The starting design was a 94-residue minibinder against an HTH cro/C1-type domain-containing protein from Pseudomonadota.

Target sequence: MSSHQALVTPSQLGLILQATRKTHSLSQAALAKRIGLSQSRVSQLEQHAEELSVGQLLAWCAALDLQLAIGTRDGSADAQRFTEW

Starting binder sequence: EITIRFTVKGETFSLTLLEHYYDKKGDLIVNILLVEYEPTDDDDELGDPIKVFNVIVRISKGKIYYSQQQNNPSYSKEVLKEIKKNVKKILKLL

This is the structural model for those sequences.
Amino acid sequence: MSSHQALVTPSQLGLILQATRKTHSLSQAALAKRIGLSQSRVSQLEQHAEELSVGQLLAWCAALDLQLAIGTRDGSADAQRFTEW
Amino acid sequence: EITIRFTVKGETFSLTLLEHYYDKKGDLIVNILLVEYEPTDDDDELGDPIKVFNVIVRISKGKIYYSQQQNNPSYSKEVLKEIKKNVKKILKLL
């Protein structure tokens, strides 16, 4: 566990999934094949991540080497290093 | 929703306020999404997102503290200065 992002909105999730797919040099079609969706459905879900089922999200994360975790807010914030601006 | 878009050295970024709350110590924690976009041939066209990470800010007794994520992209001093400038614009709206 090297870093985790706090997820707040579906738009944020869609952006993360799209950018992470690109980091793996995967086309939408290639990802779709890995997780059992059509390319058009992958394209739609990247723009409308609120439509993802939990099962789809977990499969998507597994395909992109992402980990989904749930933790308390105070534990995560205290682990971060802050510097004066 | 508060979003600022800016360009520096030919790279386009957006900053979006995701949430803000007070922690147990009474400090204001502000979670901001930073997105770097792929360059395009058209200056008015926004490319695909290529880097997405959270900028976490703590405001304590009027001072601004910025978190550094260990997997953050390495940005030049000029780009970091512009990011910080635009983060401060968001903070002034709170």
């Amino acid at each position: 566990m090297s870093s985790h992002q706090a997820l707040v909105t579906p738009s944020q999730l869609g952006l993360i999934l799209q950018a992470t797919r690109k980091t793996h040099s995967l086309s939408q079609a290639a990802l779709a094949k890995r997780i059992g969706l059509s390319q058009s459905r992958v394209s739609q879900l990247e723009q409308h991540a609120e439509e993802l089922s939990v099962g789809q999200l977990l499969a998507w994360c597994a395909a992109l080497d992402l980990q989904l975790a749930i933790g308390t807010r105070d534990g995560s914030a205290d682990a971060q290093r802050f510097t004066e601006w | 929703e508060i979003t600022i878009r800016f360009t520096v050295k030919g790279e386009t970024f957006s900053l979006t306020l995701l949430e803000h709350y007070y922690d147990k110590k009474g400090d204001l924690i502000v979670n901001i999404l930073l997105v770097e976009y792929e360059p395009t041939d058209d200056d008015d066209e926004l490319g695909d997102p290529i880097k997405v990470f959270n900028v976490i800010v703590r405001i304590s007794k009027g001072k601004i503290y910025y978190s550094q994520q260990q997997n953050n992209p390495s940005y030049s001093k000029e780009v970091l200065k512009e990011i910080k400038k635009n983060v401060k614009k968001i903070l002034k709206l709170l």

The binder's strands and loops lay across a target helix bearing Gln12, Leu15, Ile16 and Lys22. Its fourth strand hydrogen-bonded to the target's N-terminal segment, and its fifth paired backbone to backbone with the target's C-terminal tail, which ends in Trp85. All structures and effects on binding described here were predicted by computer, not measured in a laboratory.

The first mutant put arginine in place of Ile64, which packed on the target's Trp85, and tyrosine in place of Asn71, which hydrogen-bonded to target Ser3. Predicted binding was essentially unchanged, so the starting design remained the running best. Both contacts disappeared, but Arg64 kept a backbone hydrogen bond to Trp85, suggesting that strand pairing could survive a very different side chain.

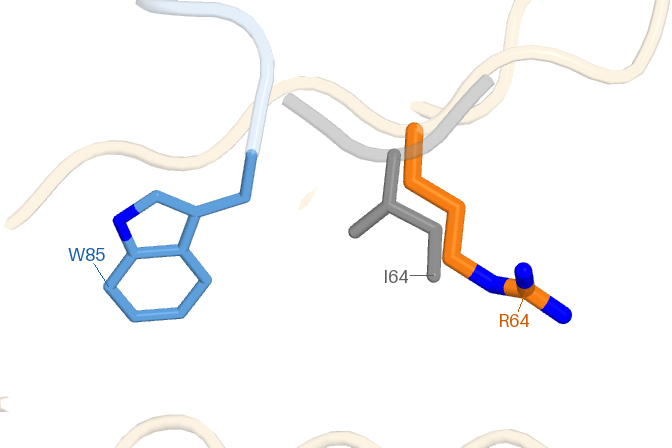
Arginine in place of Ile64 beside target Trp85, with the old side chain gray, the new one orange and the target blue. Only one of the repeated predictions is pictured each time, with dashes for its possible hydrogen bonds; the discussion ignores those that don't recur across predictions.

Tyrosines then replaced Glu38, a loop residue salt-bridged to target Lys22, and Lys84, a helix residue resting on target Trp85. Predicted affinity hardly moved. Tyr84 still met the tryptophan, while Tyr38 only grazed the lysine, whose other partner, binder Asp48, may have sufficed.

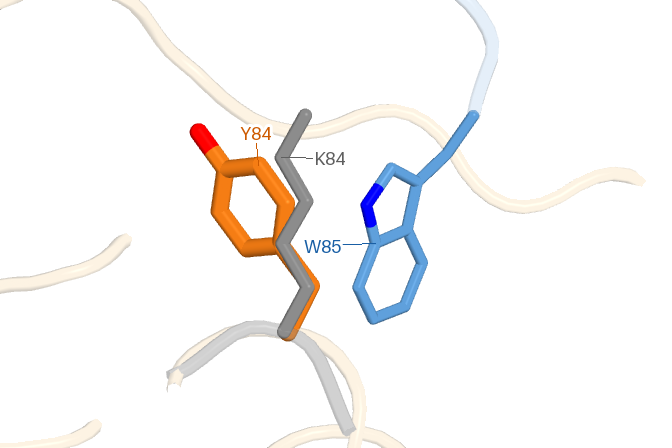
Tyrosine in place of Lys84, with target Trp85.

On the third strand, phenylalanine took the place of Leu33, which touched target Gln12. The mutant was predicted to bind about as well as the running best. The ring also reached target Leu15 and Ile16, but binder Asn54 lost its hydrogen bonds to the target, perhaps cancelling the gain.

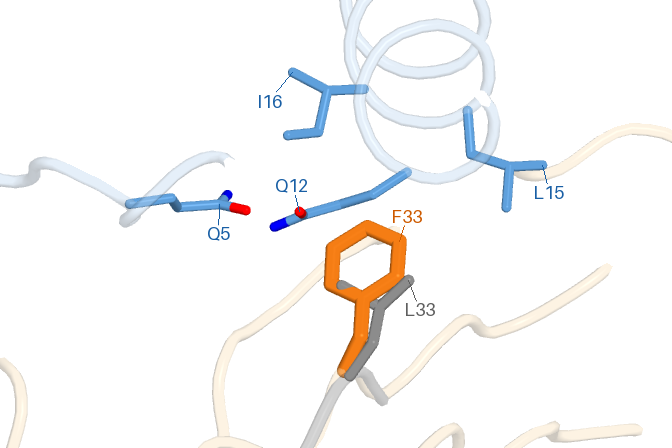
Phenylalanine in place of Leu33, with target Gln12, Leu15 and Ile16.

Glutamate in place of Asp48 lengthened a loop side chain that was salt-bridged to target Lys22. Predicted binding stayed level. The bridge persisted, as one might expect when the charge is conserved.

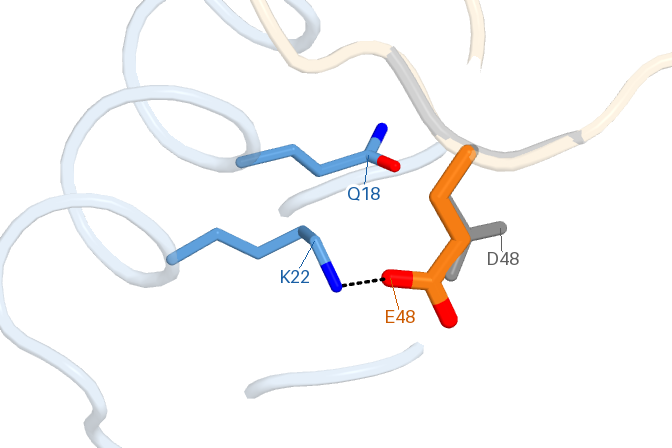
Glutamate in place of Asp48, with target Gln18 and Lys22.

Leucine was tried in place of Tyr65, which lay along the target's Phe82, Thr83 and Glu84. Predicted affinity was much the same. Leucine covered the same residues, so an aromatic ring seemed dispensable here.

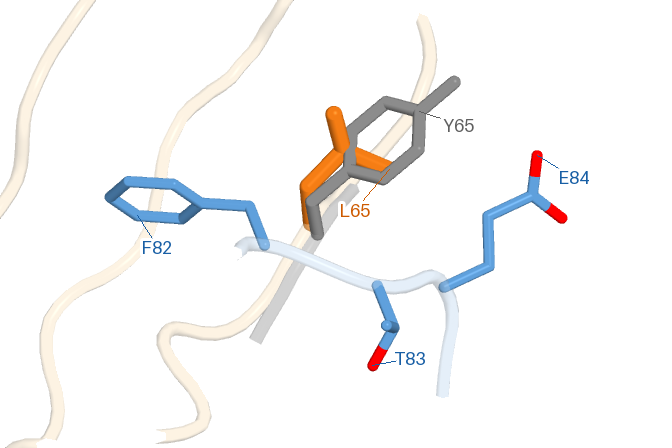
Leucine in place of Tyr65, with target Phe82, Thr83 and Glu84.

The next mutant combined lysine in place of Leu33, beside target Gln12, with phenylalanine in place of Tyr65, on the target's tail. It was expected to be a far weaker binder, and could not be placed reliably on the target. A charge near the helix's hydrophobic residues is the likelier cause, since position 65 had tolerated leucine, though neither substitution was tested alone.

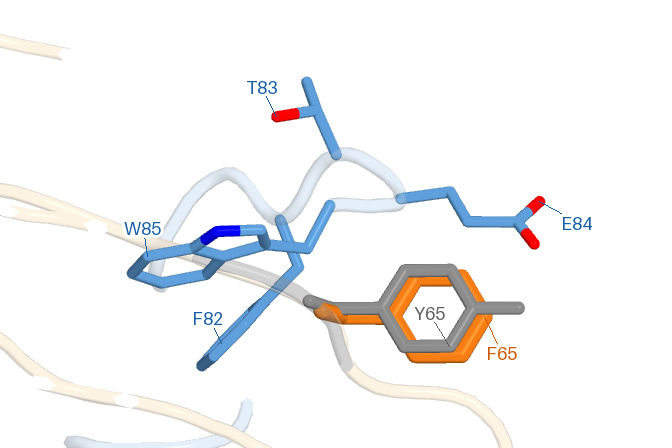
Phenylalanine in place of Tyr65, with target Phe82 through Trp85.

Threonine in place of Pro49 came with methionine in place of Val52. The proline had touched target Leu15 and Gln18, and the valine target Leu15 and Ile16. Predicted binding was greatly reduced, and no dependable model of the complex emerged. A loosened loop or crowding by the longer methionine could have been responsible.

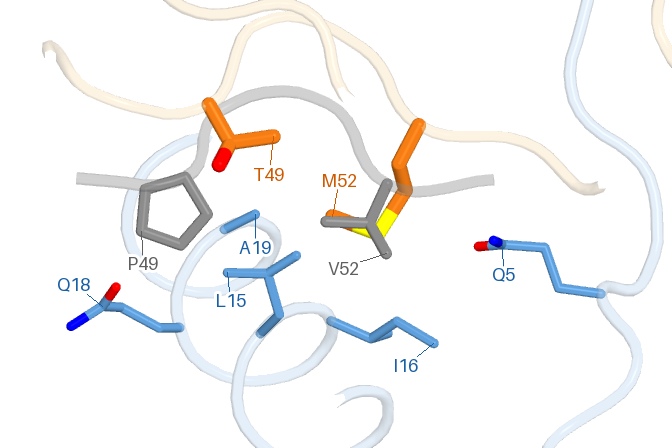
Methionine in place of Val52 and threonine in place of Pro49, with target Leu15, Ile16 and Gln18.

On the fourth strand, tyrosine replaced Phe53, which only brushed target Gln5, and phenylalanine replaced Asn54, which hydrogen-bonded to target Gln5, Gln12 and the Ala6 backbone. Predicted affinity decreased. Tyr53 stayed peripheral, and Phe54 lay against Gln5 and Ala6, where packing probably could not make up for the amide's hydrogen bonds.

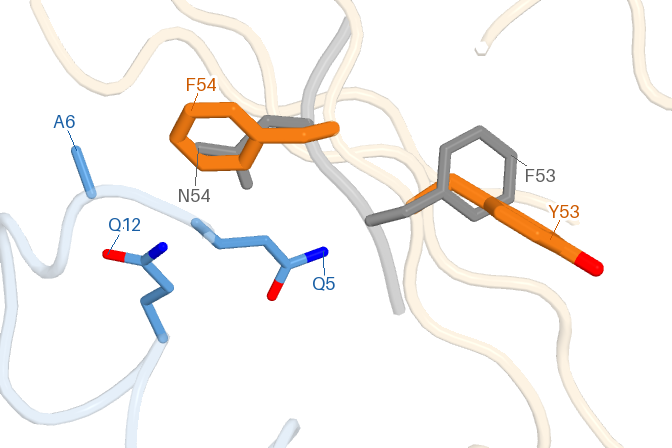
Phenylalanine in place of Asn54 and tyrosine in place of Phe53, with target Gln5, Ala6 and Gln12.

Another mutant had threonine in place of Val52, which sat on the target helix and bonded to target Gln5 through its backbone, and proline in place of Gln70, which scarcely reached target Ser2. Predicted binding was improved, and this became the running best. Thr52, shaped like valine but bearing a hydroxyl, kept the helix packing and hydrogen-bonded to Gln5. Pro70 settled against target Ser3 and Gln5, possibly stiffening its loop. Either substitution could have supplied the benefit.

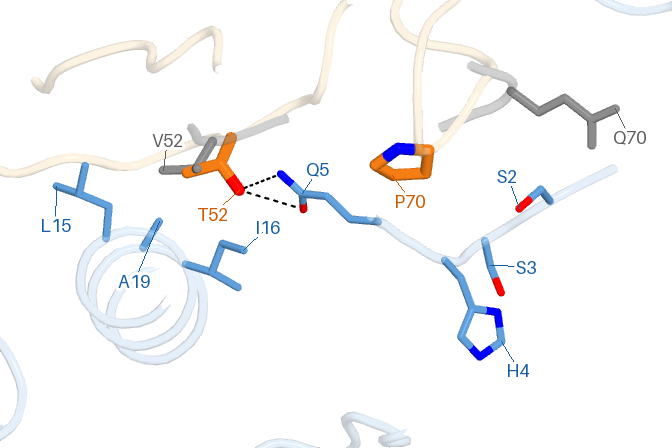
Threonine in place of Val52 and proline in place of Gln70, with target Ser3, Gln5, Leu15 and Ile16.

In that design, glutamate replaced Arg58, which lay on target Phe82, and isoleucine replaced Pro70, beside target Ser3 and Gln5. The mutant was predicted to bind far worse. Glu58 still touched Phe82, but Ile70 gave up the N-terminal contacts. That loss, or a negative charge near target Asp78, may explain the drop.

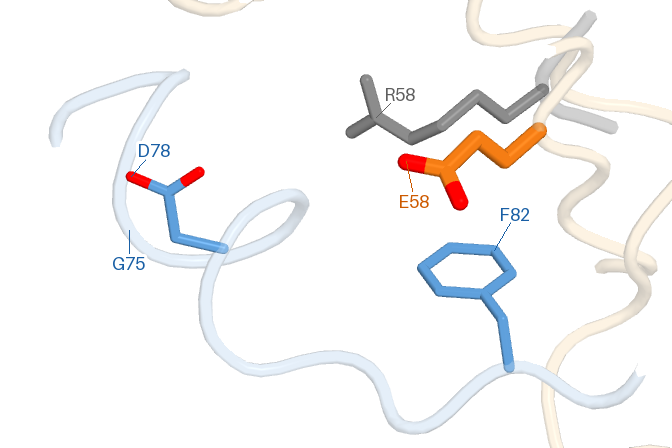
Glutamate in place of Arg58, with target Asp78 and Phe82.

Phenylalanines were put in place of both Leu33, against target Gln12, and Ile64, which now held target Trp85 only through the backbone. Predicted affinity increased, and both substitutions joined the running best. Phe33 extended to target Leu15 and Ile16, this time with binder Asn54's hydrogen bonds intact, while Phe64 packed against Trp85. Broader hydrophobic contact plausibly helped, although Phe33 alone had made no clear difference in the starting design.

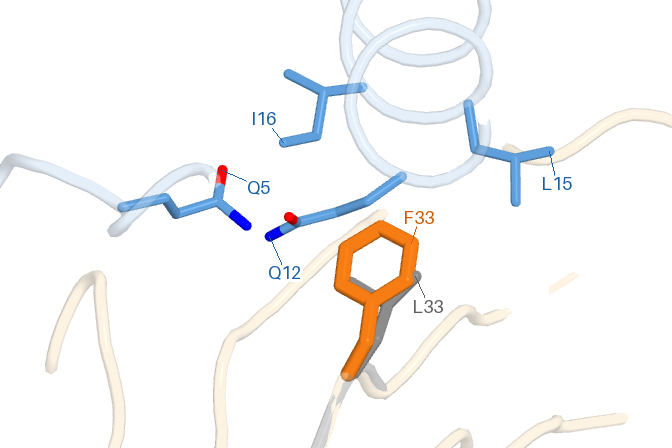
Phenylalanine in place of Leu33, with target Gln5, Gln12, Leu15 and Ile16.

Glutamate in place of Lys63 reversed a charge that had paired with target Glu84. Predicted binding was about the same. The salt bridge vanished and binder Phe64 let go of target Trp85, but binder Val55, Gln68 and Ile83 met the tryptophan instead, perhaps compensating.

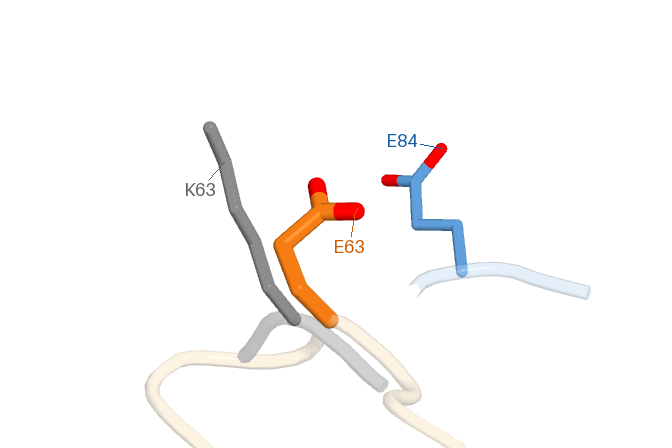
Glutamate in place of Lys63, with target Glu84.

Tyrosine in place of Glu1, which skimmed target Ser11, accompanied arginine in place of Asn54, the partner of target Gln5, Ala6 and Gln12. Predicted affinity decreased sharply. Tyr1 reached target Val8 and Thr9, while Arg54 traded the asparagine's hydrogen bonds for bonding to the backbone of target His4. Together with the Phe54 mutant, this suggested that the site needed a short polar side chain, though neither mutant isolated it.

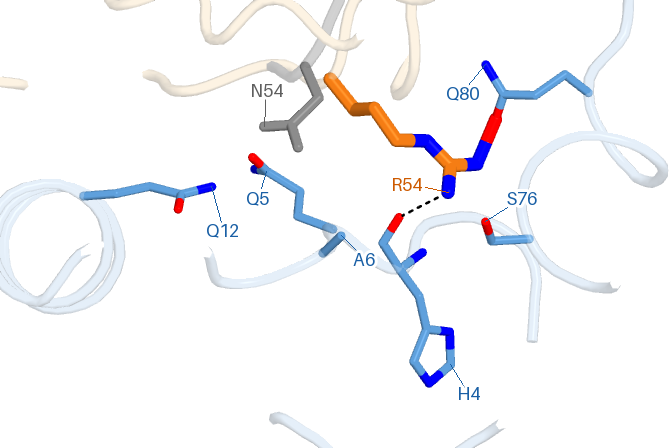
Arginine in place of Asn54, with target His4, Gln5, Ala6 and Gln12.

Next came isoleucine in place of Phe64, on target Trp85, and leucine in place of Gln68, marginally touching target Gln80. Little changed in predicted binding. Position 64 lost its hold, but binder Leu68 and Ile83 packed on Trp85, which apparently could be accommodated in several ways.

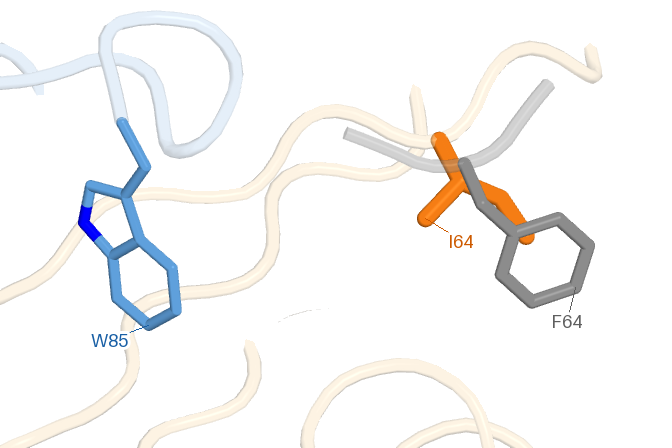
Isoleucine in place of Phe64, with target Trp85.

Glycine replaced Thr40, a loop residue without lasting target contact, and alanine replaced Ser67, which hydrogen-bonded to target Gln80 and the Arg81 backbone. Predicted affinity held steady. Gly40 stayed clear of the target and Ala67 rested on target Gln80 and Phe82, so the serine hydroxyl seemed to add little.

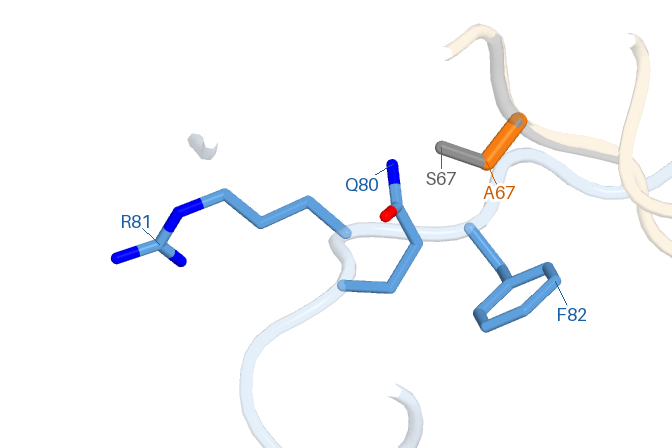
Alanine in place of Ser67, with target Gln80, Arg81 and Phe82.

Phenylalanine was then tried in place of Gln68, the fifth-strand residue just within reach of target Gln80. This mutant was expected to be a stronger binder and became the running best. The ring made only glancing contact with target Ser3 and Gln80, so the contacts do not explain the gain.

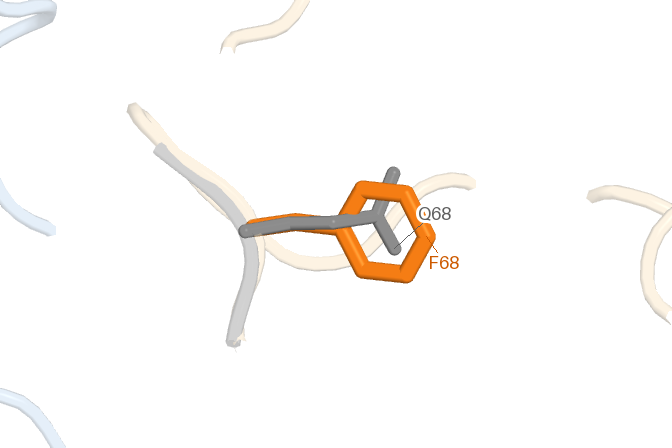
Phenylalanine in place of the binder's Gln68.

Histidine went in place of Pro70, which now packed on target Gln5 and shared a backbone hydrogen bond with target Ser3. Predicted binding was reduced. His70 touched target His4 and Gln5 but lacked that bond, consistent with proline's rigid ring holding the loop in position.

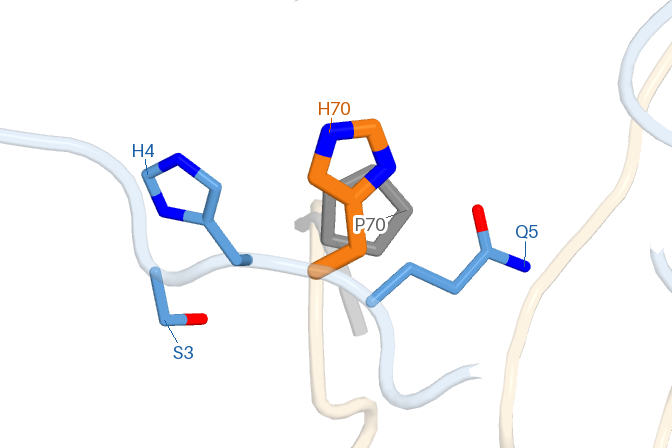
Histidine in place of Pro70, with target Ser3, His4 and Gln5.

Tyrosine in place of Phe64 and valine in place of Lys84 both altered neighbors of target Trp85. The mutant was predicted to bind about equally well. Both new residues kept the contact and binder Leu91 joined them, again suggesting an adaptable site.

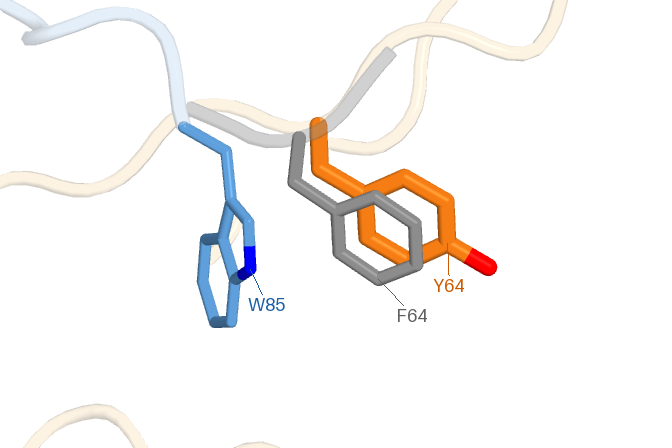
Tyrosine in place of Phe64, with target Trp85.

Methionine in place of Tyr65, along target Phe82 to Glu84, was paired with tyrosine in place of Lys84, on target Trp85. Predicted affinity was practically unchanged. Each kept its predecessor's contacts, probably because general packing mattered more here than exact shape.

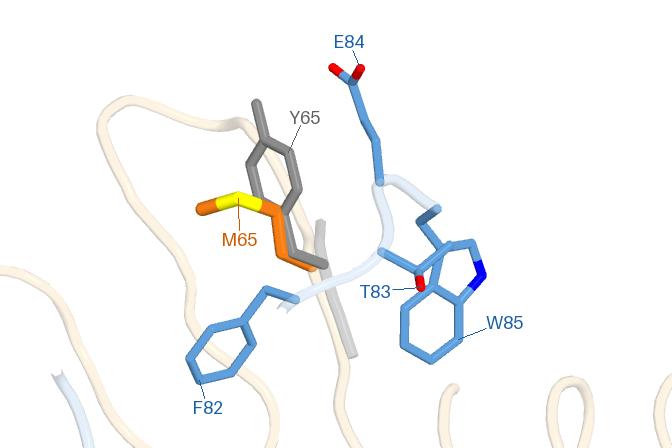
Methionine in place of Tyr65, with target Phe82 through Trp85.

The best design overall carried Phe33, Thr52, Phe64, Phe68 and Pro70. It was predicted to bind far better than the starting design, with a confidently modelled interface.

Final binder sequence: EITIRFTVKGETFSLTLLEHYYDKKGDLIVNIFLVEYEPTDDDDELGDPIKTFNVIVRISKGKFYYSFQPNNPSYSKEVLKEIKKNVKKILKLL

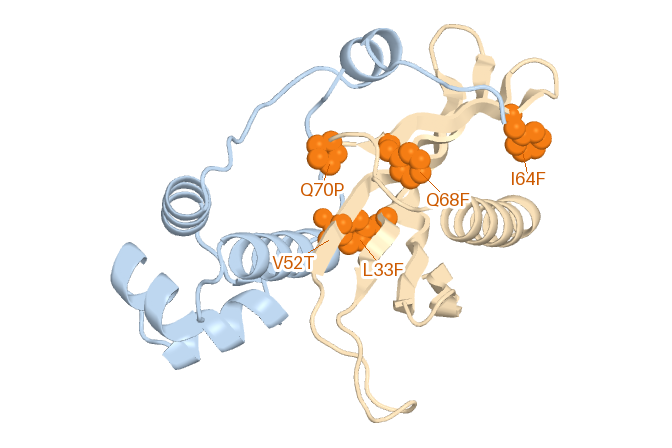
The final complex, with the target pale blue, the binder pale orange and the side chains that differ from the start as orange spheres.

Taken together, the predictions favored a binder that engaged the target's helix, N-terminal segment and tail at once. Against the helix they favored a hydrophobic residue at binder position 33 and a compact, branched one at 52, with Pro49 alongside and an acidic residue near target Lys22. At the N-terminal segment they favored the hydrogen bonding of binder Thr52 and Asn54 and the rigidity of Pro70. Along the tail they favored strand pairing, nonpolar surface around target Phe82 and Trp85, and, for unclear reasons, phenylalanine at binder position 68, while positions 63, 64, 65, 67 and 84 tolerated variety.

The predictions argued against replacing binder Pro70. On the less certain evidence of paired substitutions, they also disfavored bulky residues at 54, lysine at 33, glutamate at 58, and methionine at 52 together with the loss of Pro49.